Biochemist: The target is a bacterial response regulatory domain-containing protein: MKRIIILNEDLETQMRMYLALSTRYKVEIAEDEAMLMRMIRRKKPRLIFLDGEYSGYAREGKSITKTVRKIKKKYNELHVIAVLNSHANKETNSDHVLYHPVNEKDVRDAVQSLLELSPLTF

The starting nanobody is: QVQLQESGGGLVQAGGSLRLSCAASGSISSLSYVGWYRQAPGKLRELVAAILSSGELFYADSVKGRFTISRDNAKNTVYLQMNSLKAEDTAVYYCNAQLRESGRPYRYWGQGTQVTVSS

Structural biologist: Every structure and change in binding discussed here is a computational prediction, not an experimental observation.

Biochemist: Numbering each chain sequentially, the first trial is Q98E in the binder's CDR3. How does it fare?

Structural biologist: It comes out behind the starting design in the prediction. Q98 rests against the target's D10 and L11, hydrogen bonding to D10 and to the backbone of L11. Glutamate has nearly the same shape but cannot donate those hydrogen bonds, and its charge probably repels D10. The variant has no reliably predicted pose, so the start remains the current lead.

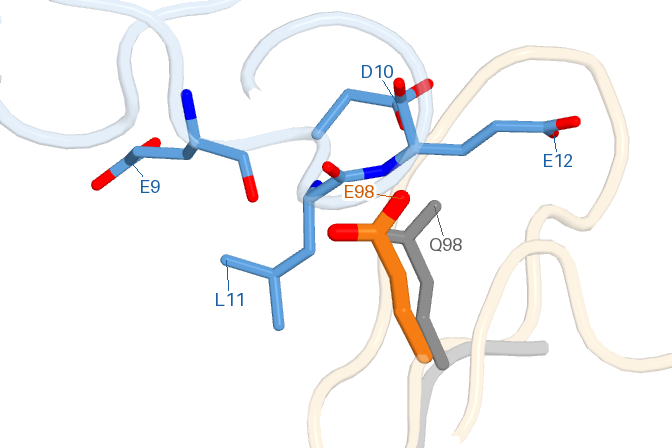
Q98E is shown with the old side chain in gray, the new one in orange, and target residues E9, D10, L11 and E12 in blue. Here and below, any dashes link polar atoms that lie close in one sampled model; the text goes by what most predictions agree on, which may be fewer bonds.

Biochemist: What about E56Y, in CDR2?

Structural biologist: The prediction puts it far behind. E56 forms a salt bridge with the target's R16, while sitting near the like charge of target E104. With tyrosine, the binder cannot be placed with confidence. The large ring may fit poorly, though there are no dependable new contacts to confirm that.

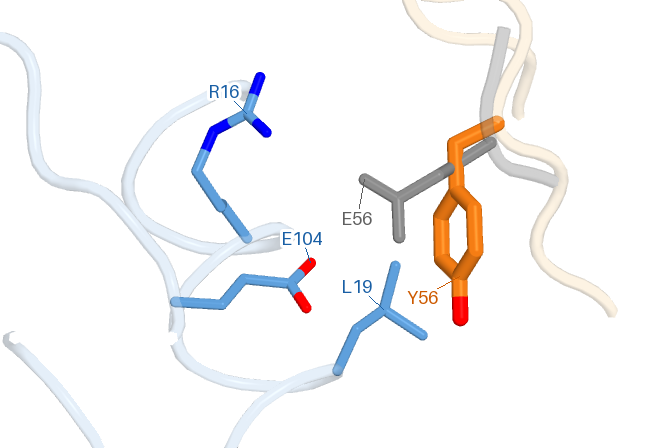
E56Y is shown with target residues R16, L19 and E104.

Biochemist: And E56L, at the same position?

Structural biologist: That comes out ahead in the prediction and becomes the current lead. Leucine gives up the salt bridge and only grazes the target's R16 and L19, so the benefit may come from removing a negative charge near E104. Tyrosine removes that charge too, which suggests the replacement also needs a suitable size and shape.

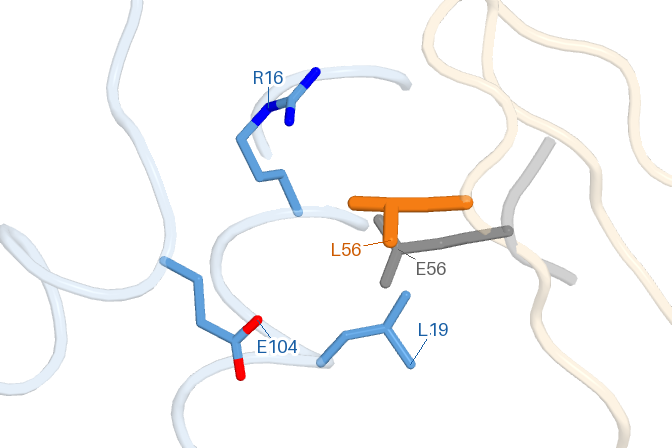
E56L appears beside target residues R16, L19 and E104.

Biochemist: With L56 carried forward, what does Q98E do?

Structural biologist: It falls far behind the current lead in the prediction. Q98 makes the same contacts with target D10 and L11 as before, and glutamate again yields no trustworthy pose. Two acids side by side remain the likely trouble.

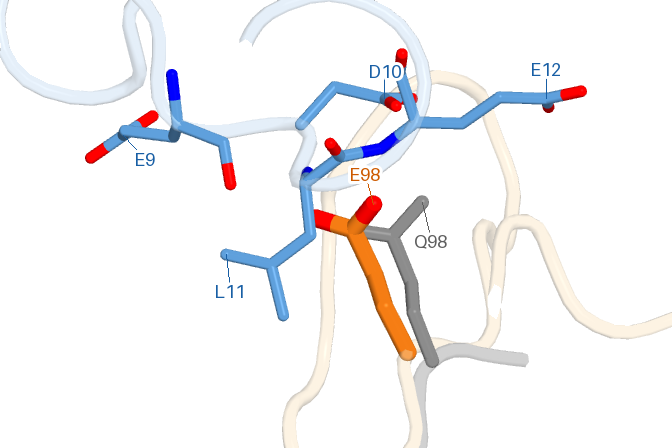
Q98E is drawn with target residues E9, D10, L11 and E12.

Biochemist: How does L57T, in CDR2, compare?

Structural biologist: It comes out about level in the prediction and is not kept. Leucine and threonine both just brush the target's L19. The binder's neighboring L56 settles against L19 in this variant, without an evident advantage.

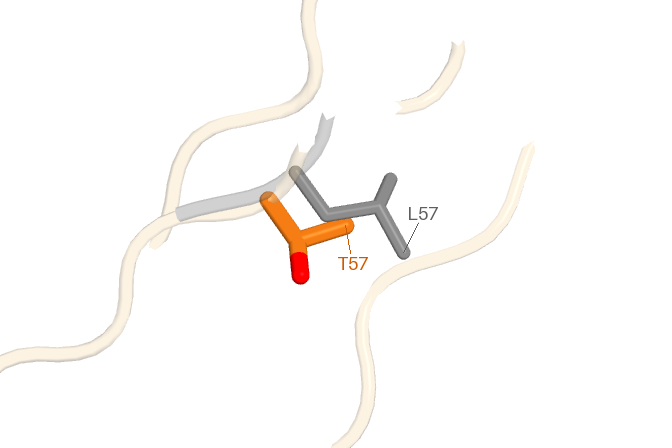
The binder's L57T change is shown close up.

Biochemist: What happens with Y33F, in CDR1?

Structural biologist: This change lands behind in the prediction. Y33 lies against the target's L11 and E12, whereas phenylalanine keeps only L11. Elsewhere, binder L52 loses contact with target R16, and binder R107 loses its hydrogen bond to the backbone of target E9. Since only a hydroxyl is removed, that group may help seat the surrounding interface.

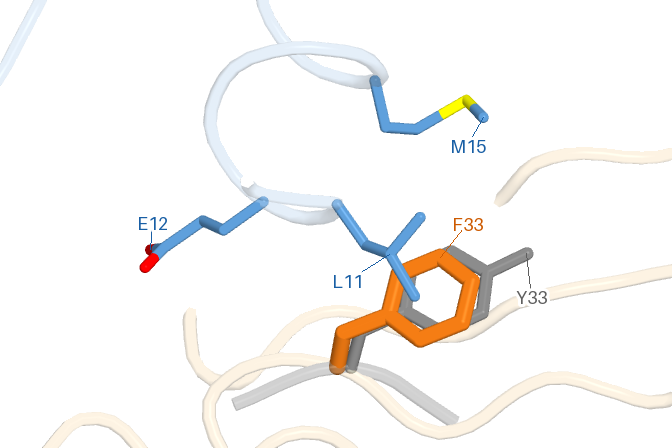
Y33F is shown with target residues L11, E12 and M15.

Biochemist: And L52Y, in CDR2?

Structural biologist: It ends up far behind in the prediction. L52 nestles against E12, M15 and R16 on a target helix, and no convincing pose emerges for tyrosine. My inference is that a space suited to leucine cannot take a longer, rigid ring.

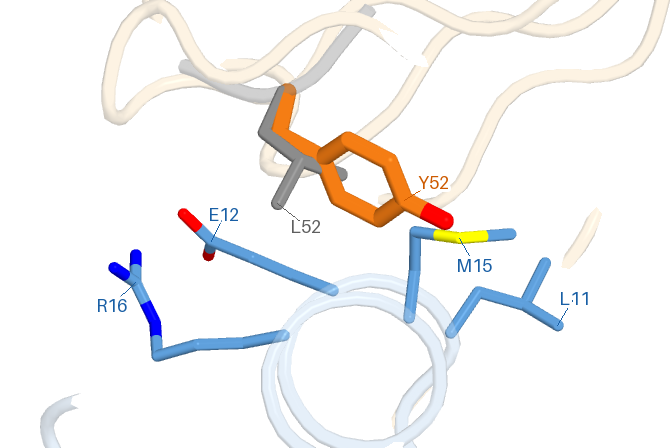
L52Y appears with target residues L11, E12, M15 and R16.

Biochemist: Back in CDR1, how does Y33H do?

Structural biologist: The prediction places it behind the current lead. Histidine still contacts the target's L11 and E12, but the pose shifts. Binder S32 and S53 lose their contacts with E12, and L52 loses target R16. Instead, binder L44 and L47 meet target M35 and L11, respectively, and binder R45 forms a salt bridge with target E31. These additions apparently fail to compensate, and neither substitute ring seems to support the original arrangement as tyrosine does.

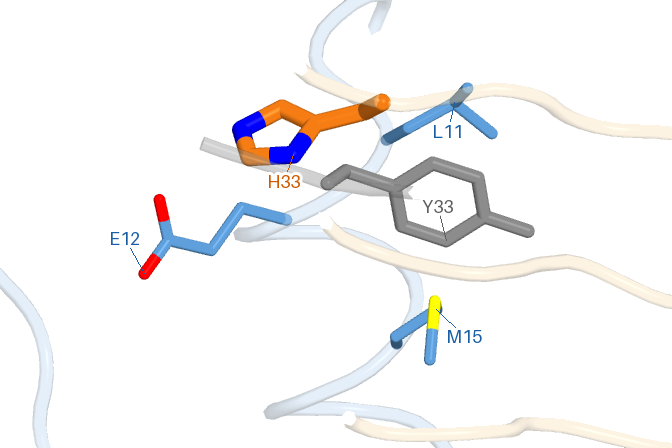
Y33H is drawn beside target residues L11, E12 and M15.

Biochemist: What does the trial of S54H, in CDR2, give?

Structural biologist: It comes out far behind in the prediction. Serine lightly touches the target's E12 and R16, while histidine finds no lasting partner. Binder L56 gains contact with target L19, but binder F58 loses it, and L52 loses target R16. The larger ring may disturb how CDR2 lies along the helix.

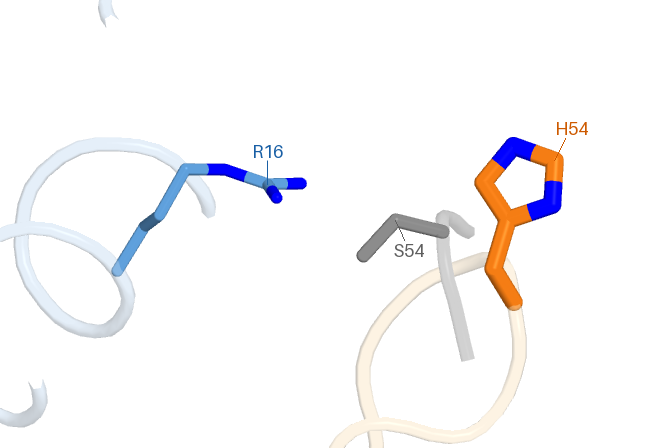
S54H is shown with target residue R16.

Biochemist: What about G103E, in CDR3?

Structural biologist: That is far behind in the prediction too. G103 has no consistent target contact, and the variant's pose is uncertain, so contacts do not explain the result. The loop may need glycine's backbone freedom, or the added charge may be unwelcome.

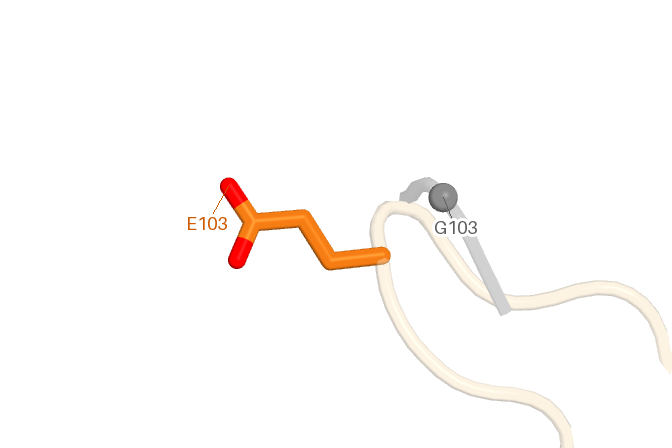
The binder's G103E change is shown close up.

Biochemist: Further along CDR3, how does R107D fare?

Structural biologist: The prediction leaves it far behind. R107 hydrogen bonds to the backbone of target E9 and leans on target L11, while aspartate gives no dependable pose. It lacks arginine's reach and hydrogen bond donors, and its charge probably suits this acidic loop poorly.

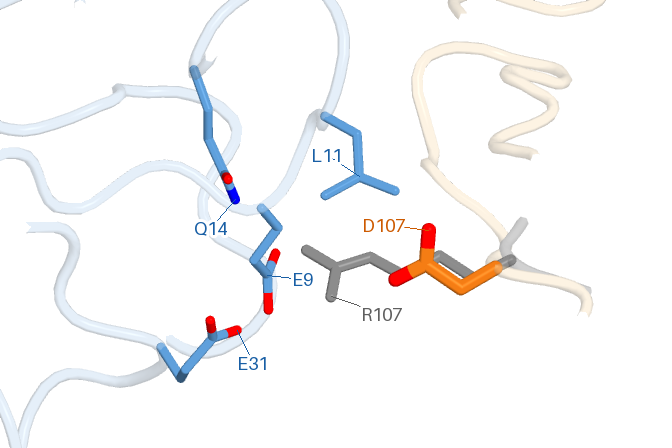
R107D appears with target residues E9, L11, Q14 and E31.

Biochemist: And R107Y?

Structural biologist: It also comes out far behind in the prediction. The binder adopts a different pose, with tyrosine against the target's E31 instead of E9 and L11. Avoiding a negative charge is evidently not enough, and arginine's combination of length, flexibility and a positive, hydrogen bonding tip may be what matters.

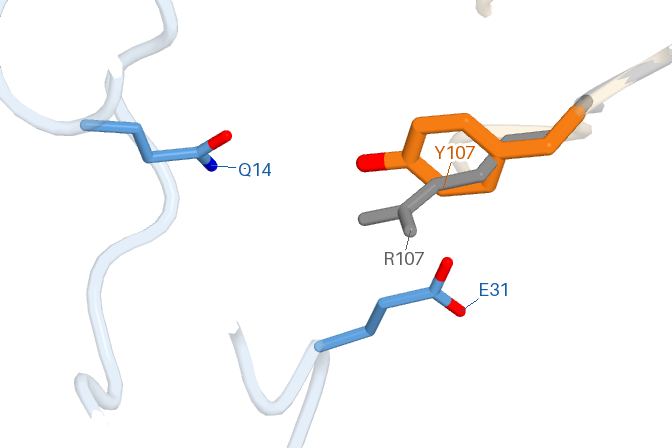
R107Y is drawn with target residues Q14 and E31.

Biochemist: What does L57F do in CDR2?

Structural biologist: The prediction is essentially a tie, so the current lead stays. Like leucine, phenylalanine only skims the target's L19. Together with the threonine result, this suggests that position 57 contributes little to the interface.

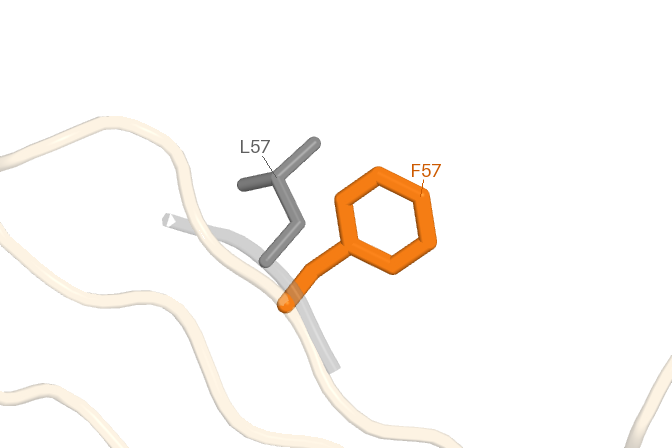
The binder's L57F change is shown close up.

Biochemist: How about Q98Y, in CDR3?

Structural biologist: It comes out behind in the prediction. Tyrosine still touches the target's L11 and hydrogen bonds to target E31 in a different pose, but glutamine's bonds to D10 and the L11 backbone are gone. Both replacements tried here point to a preference for a compact, neutral amide.

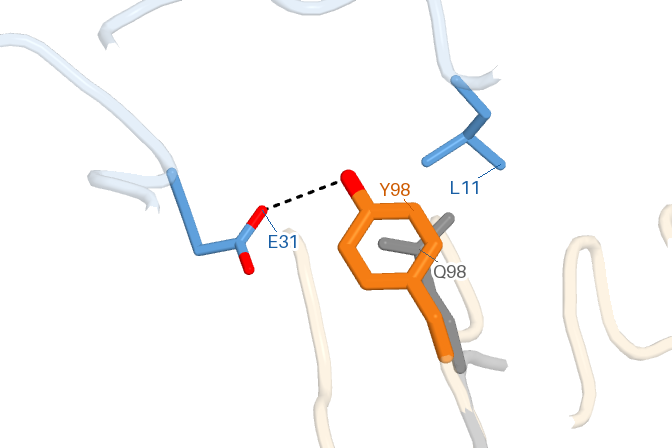
Q98Y is shown with target residues L11 and E31.

Biochemist: And S54D, in CDR2?

Structural biologist: It comes out far ahead in the prediction and becomes the current lead. Where serine only grazes the target's E12 and R16, aspartate forms a salt bridge with R16. Binder L56 also settles onto target L19, while binder R100 gains a hydrogen bond to target N85 and packing against target H100. Unlike histidine, a short acid complements R16, plausibly restoring the charge pairing given up with E56L without the repulsion near target E104.

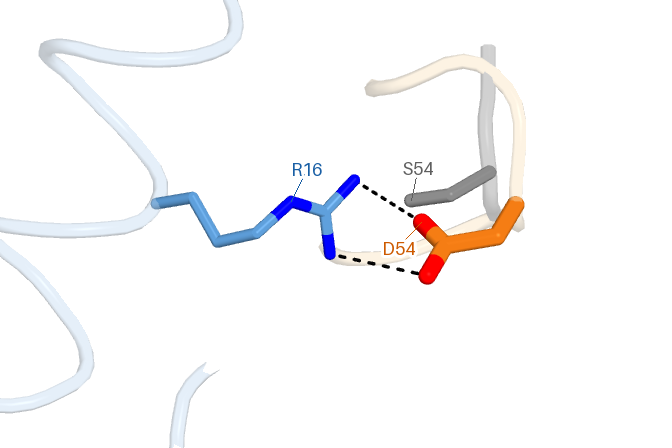
S54D appears beside target residue R16.

Biochemist: Which design is best overall?

Structural biologist: The one carrying E56L and S54D, which is far ahead of the start in the prediction and has a confidently modelled interface. Its sequence is: QVQLQESGGGLVQAGGSLRLSCAASGSISSLSYVGWYRQAPGKLRELVAAILSDGLLFYADSVKGRFTISRDNAKNTVYLQMNSLKAEDTAVYYCNAQLRESGRPYRYWGQGTQVTVSS

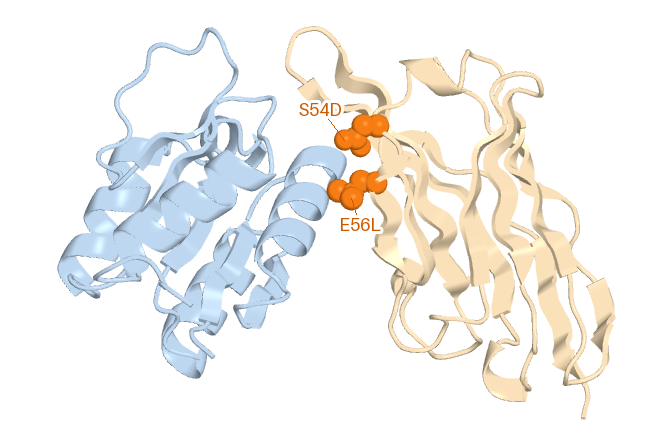
The whole final complex is shown with the target in pale blue, the binder in pale orange, and the S54D and E56L side chains as orange spheres.

Biochemist: So what does this target want from a binder?

Structural biologist: Along the target's helix, the predictions favor a short acid at binder position 54 to pair with R16, surrounded by hydrophobic side chains. Binder L52 covers target E12, M15 and R16, L56 meets L19, and F58 lies across M15, Y18 and L19. Tyrosine is preferred at 33, against target L11, while the binder's small S32 and S53 contact E12.

Around the target's acidic loop, they favor hydrogen bond donors: binder Q98 for D10 and the L11 backbone, and R107 for the E9 backbone. Binder R100 adds a salt bridge to D10 and reaches target N85 and H100, P105 rests on D10, and the backbone of G103 bonds to N85 in the final design. The roles of S32, S53, F58, R100 and P105 rest on modelled contacts alone, since no trial changes them.

Binder position 57 tolerates both alternatives tried. The predictions argue against acids at 98, 103 and 107, against tyrosine at 52, 56, 98 and 107, against histidine at 54, and against trading Y33 for phenylalanine or histidine.